Side-chain preferences of a minibinder against a Pseudomonas cupin domain-containing protein

Target sequence: MFPLKLDHDFGELTSYGCVSNLGAALVAGSPEASGKAIFGSPGDPVFVGLFGCTTGKFRVTYPYSEHGTVLRGQATLTDEASGQKVSYGPGDSWFVEAGKVVLWEIDTATFVKQYLAITAVD

Starting binder sequence: LSEEEKRRLRRMIRENQREFMIAPGEYAERMAKGDITEEEIEEYGERFIELSDKIAELVAELKKN

The predicted pose of the binder on its target:
């Protein structure tokens, strides 16, 4: 069992540099990304991780389906196809299908989400 | 789309998704070790964009029915 509580001390996250290093399209600011694996290996059909990010705005073309939950801070997500725009704080969740383009805005100085990434298996 | 064409598109999506998930793991390990150059960071970023764009194209094609 892998507990992910709002008050959980999840330790140090690995720095990935700017979100653009991960293929996100930078829109505003200098958001710095970080992360940690919780369950699964890279390339597994199911992966659970932590993602940290600093203030900024960037566009993501989703390569996988994601269920995410905010652990720290606040973010605003816009589904660019529909224009649906929702703000998320600790304990709030979303689901995004692979292929969607989402505008991410990190509204607080720091932000941490947990996410479940789902890829297809033959 | 025929069912055979849908199966082919789903298979292509899965293969690109699998590749996307392998490369970030390699990148993360190299970032943690500090064993990566600026040129290599750019190359990884370009690869992530290519895979994400390809997956989005294939998903859009699958949904065109």
């Amino acid at each position: 069992m892998f507990p992910l509580k709002l008050d959980h001390d999840f330790g140090e996250l690995t720095s990935y540099g700017c979100v653009s290093n991960l293929g996100a399209a930078l829109v505003a600011g200098s958001p710095e990304a970080s992360g940690k694996a919780i369950f699964g290996s890279p390339g597994d059909p199911v992966f659970v991780g932590l993602f940290g990010c600093t203030t900024g705005k960037f566009r993501v073309t989703y390569p996988y389906s994601e269920h995410g939950t905010v652990l720290r801070g606040q973010a605003t997500l816009t589904d660019e196809a529909s224009g649906q725009k929702v703000s998320y704080g600790p304990g709030d969740s979303w689901f995004v299908e692979a292929g969607k383009v989402v505008l991410w805005e990190i509204d607080t100085a720091t932000f941490v989400k947990q996410y479940l990434a789902i890829t297809a298996v033959d | 789309l025929s069912e055979e064409e849908k199966r082919r598109l789903r298979r292509m999506i899965r293969e690109n998704q699998r590749e996307f998930m392998i490369a970030p793991g390699e990148y993360a390990e190299r970032m943690a070790k500090g064993d990566i150059t600026e040129e290599e960071i750019e190359e990884y970023g370009e690869r992530f964009i290519e895979l994400s764009d390809k997956i989005a194209e294939l998903v859009a094609e699958l949904k065109k029915n």

The target site comprised a short helix (Ser20 to Leu22), strand residues including Tyr16, Phe47 and Thr61, the loops bearing Pro63, Tyr64 and Glu97, and the C-terminal tail (Thr119 to Asp122). The 65-residue binder met it with two helices. All structures and effects reported here are predictions from a structural model, plausible but not verified by experiment. Each variant was built on and compared with the baseline, the best design up to that point.

1. E15K+F20W increased predicted affinity. Binder position 15, in helix 1, made no lasting contact with the target as either Glu or Lys. Trp20, in the same helix, lay against target Pro63 and Tyr64 as Phe20 had, offering a broader aromatic face to those rings. Elsewhere, binder Met21 reached target Pro42 and binder Ser52 gained a hydrogen bond to the target Thr61 backbone, while binder Met31 left target Tyr16. The tryptophan seemed the likelier cause, but the mutations were not separated. Both entered the baseline.

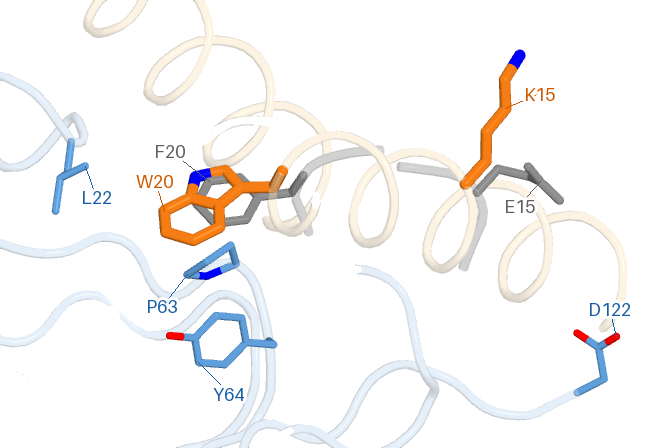
F20W and E15K with target Leu22, Pro63, Tyr64 and Asp122, showing old side chains in gray, new ones in orange and target residues in blue. Only one of the repeated predictions is pictured each time, with dashes for its possible hydrogen bonds; the discussion ignores those that don't recur across predictions.

2. Y44F was disfavored by the calculation. This helix 2 residue only grazed target Asn21, with or without its hydroxyl. The contacts did not explain the result, and Tyr44 was retained.

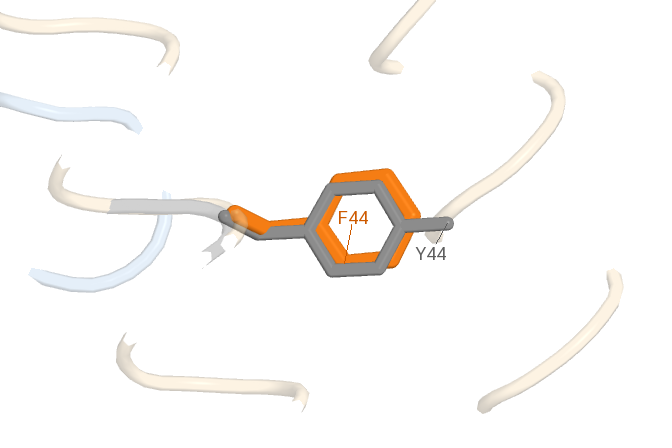
Y44F, with no target residue near enough to be drawn.

3. Y27F was predicted to be helpful. Binder Tyr27, in helix 1, had rested on target Tyr16 and Leu22 and formed hydrogen bonds to the Tyr16 backbone and Asn21. Phe27 gave up those bonds and lay against Tyr16 and Asn21, while binder Pro24 also came into contact with Tyr16. A hydroxyl must shed water to bond within an interface, and here the bonds may not have repaid that cost. Phe27 was carried forward.

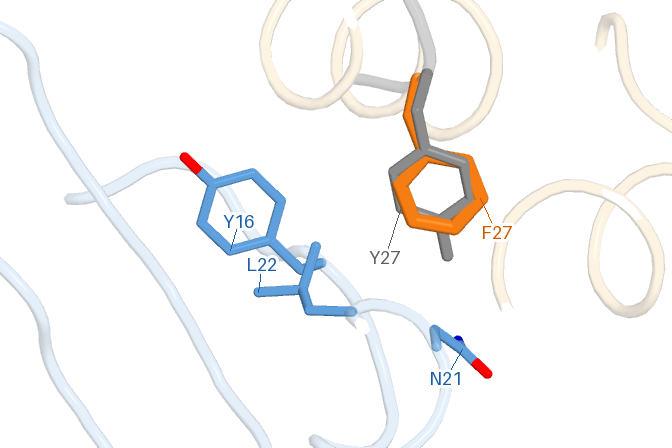
Y27F beside target Tyr16, Asn21 and Leu22.

4. I55V sharply decreased predicted affinity. Valine at this helix 2 position still touched target Pro63, as isoleucine had, but the contact between binder Pro24 and target Tyr16 disappeared. Such a large effect from one methyl group suggested that a close fit against Pro63 helped to seat the whole binder. Ile55 stayed.

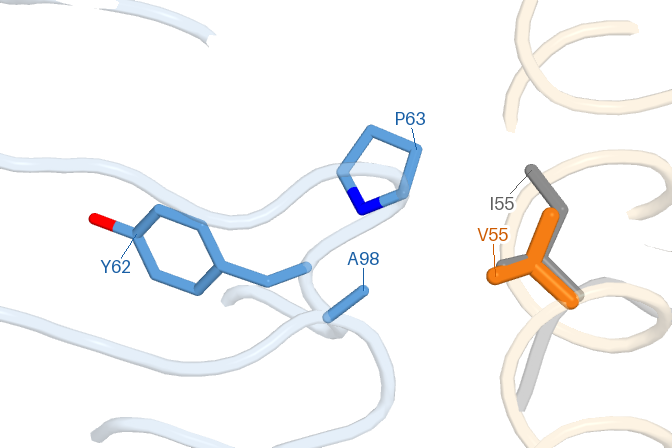
I55V with target Tyr62, Pro63 and Ala98.

5. The calculation disfavored W20Y+D53E. Binder Tyr20 kept the contacts of Trp20 with target Pro63 and Tyr64 and added a hydrogen bond to the target Leu22 backbone. In helix 2, Asp53 had brushed target Thr61, whereas Glu53 found no steady partner. A smaller ring at position 20 may have cost more than the new bond supplied, although Glu53 could also have been responsible. Neither was adopted.

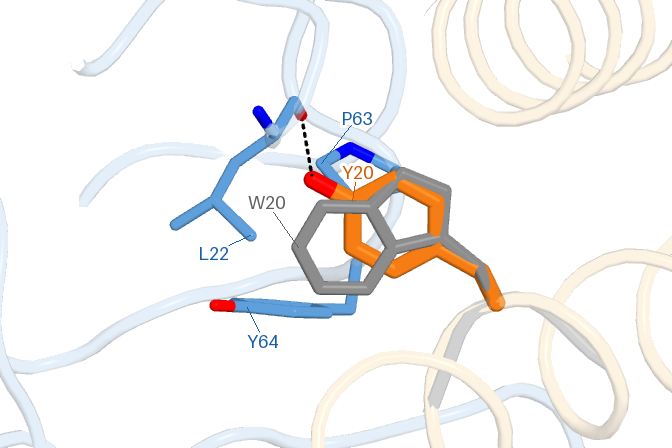
W20Y near target Leu22, Pro63 and Tyr64.

6. Y44V was predicted to be very harmful and was discarded. Like Tyr44, binder Val44 hardly met target Asn21, yet binder Pro24 lost target Tyr16 and binder Ser52 lost its hydrogen bond to target Thr61. Valine is smaller and a poor helix former, so the tyrosine may have supported the binder's own structure. The milder penalty for phenylalanine was consistent with a role for both ring and hydroxyl.

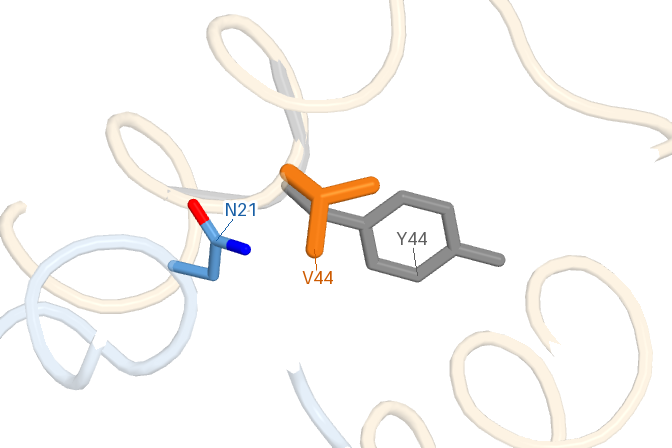
Y44V and target Asn21.

7. Predicted affinity fell with R10Q. Binder Arg10, in helix 1, had lain at the fringe of target Ala120, Val121 and Asp122, while Gln10 skimmed only Ala120. Binder Ile41 also lost contact with target Asn21. A positive charge may have attracted the acidic end of the target even without a salt bridge. Arg10 was kept.

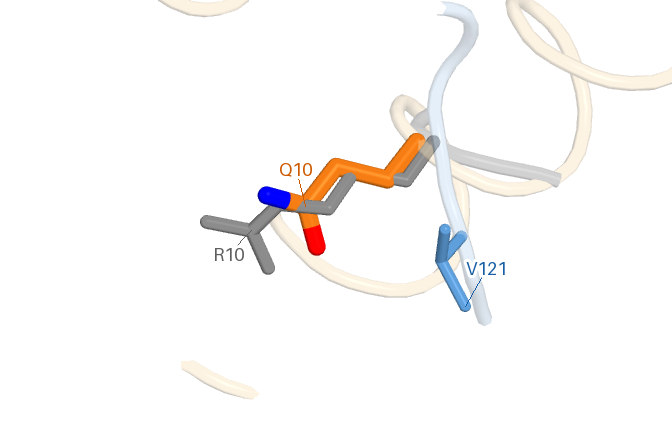
R10Q near target Val121.

8. I55F was strongly disfavored. Binder Ile55 had sat against target Pro63, but with phenylalanine the model could not place the binder reliably, leaving no new contacts to interpret. Together with I55V, this suggested a space that valine underfilled and a rigid aromatic ring overfilled. The baseline was unchanged.

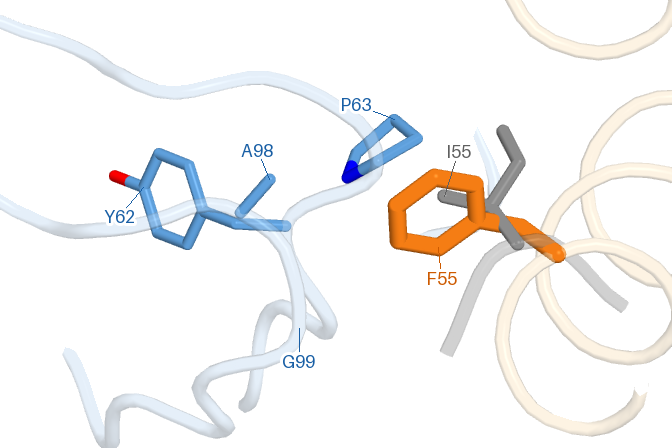
I55F with target Tyr62, Pro63, Ala98 and Gly99.

9. I13V lowered predicted affinity. Both residues touched target Ala120 from helix 1. Binder Phe27 gained contact with target Leu22 as binder Pro24 lost target Tyr16, pointing to a small shift of the helix. The shorter side chain may have given less nonpolar support, although the local contacts did not settle this. Ile13 remained.

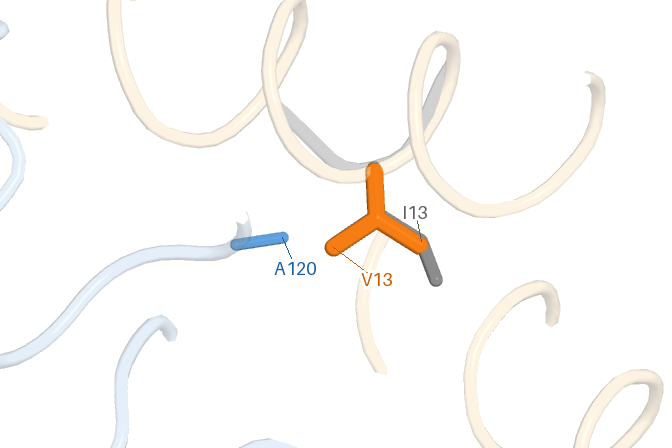
I13V next to target Ala120.

10. F48M was predicted to be harmful. Methionine preserved this helix 2 contact with target Leu22, but its surroundings rearranged. Binder Pro24 gained Leu22 and binder Tyr44 gained target Asn21, while binder Phe27 lost target Tyr16, Ile41 lost Asn21, and Ser52 lost its bond to target Thr61. A rigid ring probably organized this hydrophobic patch better than a flexible chain, and Phe48 was retained.

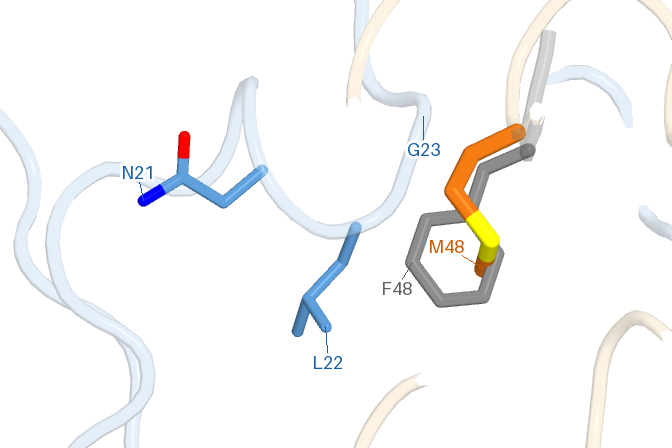
F48M with target Asn21, Leu22 and Gly23.

11. With Q17M, predicted affinity dropped steeply. Binder Gln17, in helix 1, had formed hydrogen bonds to the backbones of target Pro63 and Ala120 while resting on Thr119, linking a loop to the tail. The methionine variant yielded no trustworthy binding geometry. Methionine has a similar length but no amide, so the lost hydrogen bonds were the probable cause. Gln17 stayed in place.

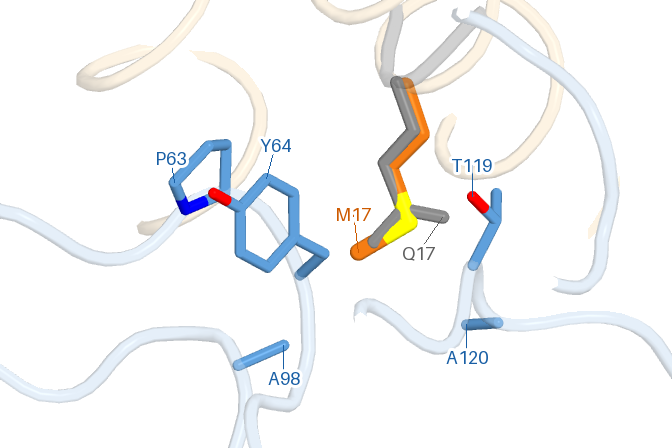
Q17M among target Pro63, Tyr64, Ala98, Thr119 and Ala120.

12. R11K was predicted to be harmless, though it brought no gain. Arginine and lysine at this helix 1 position both lay against target Asp122, and either long, positive side chain apparently suited that acidic residue. The baseline kept Arg11.

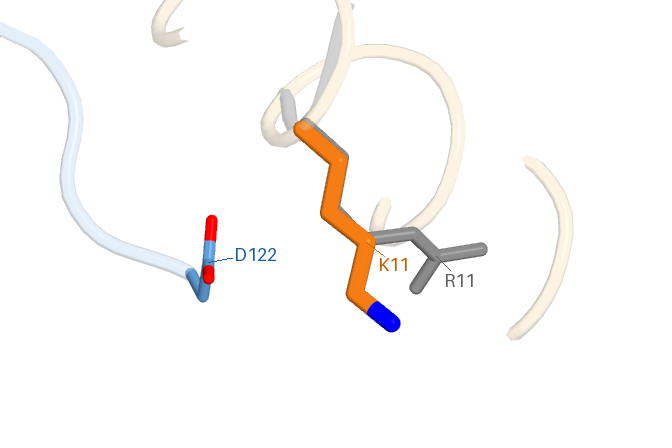
R11K beside target Asp122.

13. Q17N+A28N was heavily disfavored by the calculation. In helix 1, Gln17 had bonded to the target Pro63 and Ala120 backbones, and Ala28 had touched target Tyr16. The position of the mutated binder was too uncertain to assign contacts. Asn17 may have been too short to span the backbone groups, and Asn28 may have crowded the tyrosine with a polar group. Their effects could not be separated, and both were dropped.

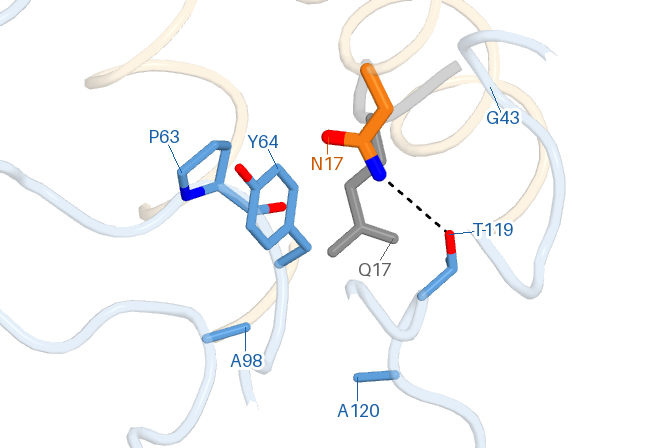
Q17N with target Gly43, Pro63, Tyr64, Ala98, Thr119 and Ala120.

14. R11Y decreased predicted affinity and was not kept. Binder Arg11 had contacted target Asp122, whereas Tyr11 made no persistent contact with the target. Since lysine had been tolerated, the position appeared to prefer a flexible, positively charged side chain.

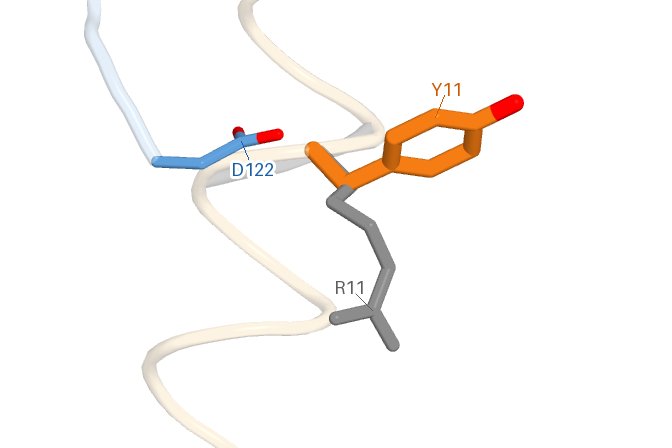
R11Y near target Asp122.

15. The calculation favored P24F. Binder Pro24, in helix 1, had touched only target Tyr16, whereas Phe24 reached Tyr16, Leu22 and Phe47. Binder Phe27 moved from target Asn21 to Leu22 and binder Met31 regained Tyr16, although binder Ile22 lost target Pro42. The ring probably covered hydrophobic surface that proline had left open. This variant became the baseline.

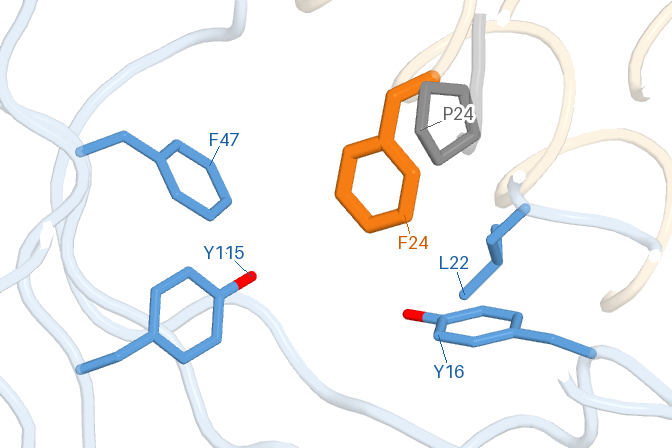
P24F with target Tyr16, Leu22, Phe47 and Tyr115.

16. F27Y+G45S left predicted affinity essentially unchanged. Binder Tyr27 kept the contacts of Phe27 with target Tyr16 and Leu22 and restored the hydrogen bonds to the Tyr16 backbone and Asn21. In helix 2, Gly45 had only skirted target Ser20, Asn21 and Gly23, while Ser45 bonded to the Ser20 backbone and lay against Asn21. The extra polar contacts gave no net benefit, although opposing effects of the two mutations could not be excluded. The baseline stood.

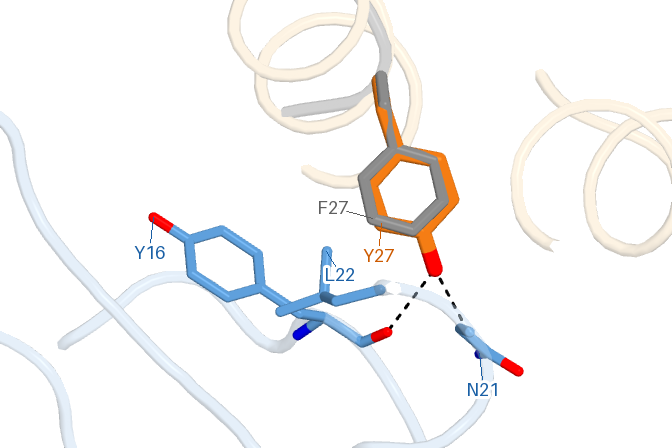
F27Y beside target Tyr16, Asn21 and Leu22.

17. I13W+I41Y caused a large decrease in predicted affinity. Binder Ile13 had by now only a marginal contact with target Ala120, and Trp13 instead reached target Ala98. In helix 2, Tyr41 kept the contact of Ile41 with target Asn21 and added hydrogen bonds involving Asn21 and the Tyr16 backbone. Binder Ile22 and Val59 gained target Gly43 and Gly99, respectively, but binder Gln17 lost its bond to target Pro63 and binder Met21 left target Pro42. One or both bulky residues may have displaced the binder from its central contacts. Neither was retained.

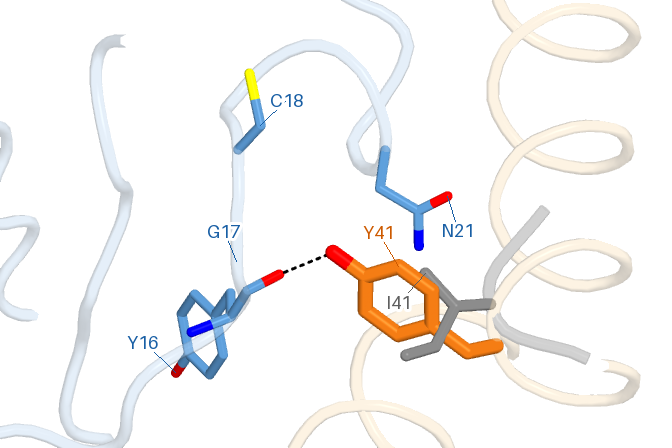
I41Y with target Tyr16, Gly17, Cys18 and Asn21.

The best design overall was variant 15, carrying E15K+F20W+P24F+Y27F. The calculation strongly favored it over the starting binder and modelled its interface with confidence.

Final binder sequence: LSEEEKRRLRRMIRKNQREWMIAFGEFAERMAKGDITEEEIEEYGERFIELSDKIAELVAELKKN

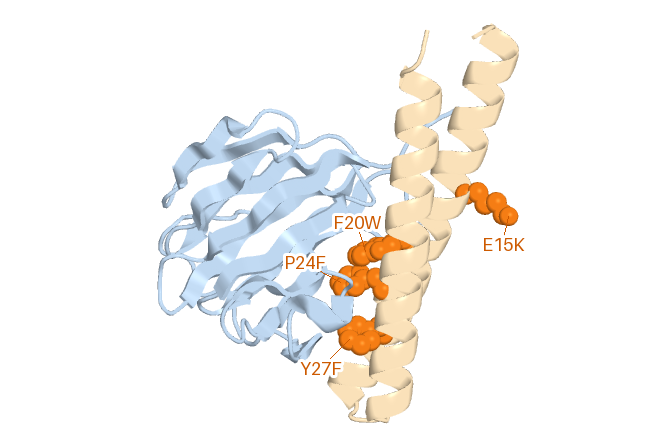
The final complex, with the target in pale blue, the binder in pale orange and the side chains that differ from the start as orange spheres.

For this target, the predictions favored broad hydrophobic coverage around a precise polar anchor. Phenylalanines at binder positions 24, 27 and 48 covered the patch formed by target Tyr16, Leu22 and Phe47. Binder Trp20, never tested alone, and the closely fitted Ile55 met target Pro63, while binder Met21 lay against target Pro42, Phe47, Tyr64 and Ala117. The anchor was binder Gln17, whose amide reached the target Pro63 and Ala120 backbones. Near the target's acidic tail, the calculation preferred arginine at binder position 10 and arginine or lysine at 11. It also preferred Ile13 and Tyr44, despite their limited direct contact.

The predictions argued against replacing Gln17, shrinking or enlarging Ile55, removing the rings at binder positions 44 and 48, or adding bulk at 13 and 41 together. Additional hydrogen bonds near the target's short helix were not in themselves a sign of higher predicted affinity.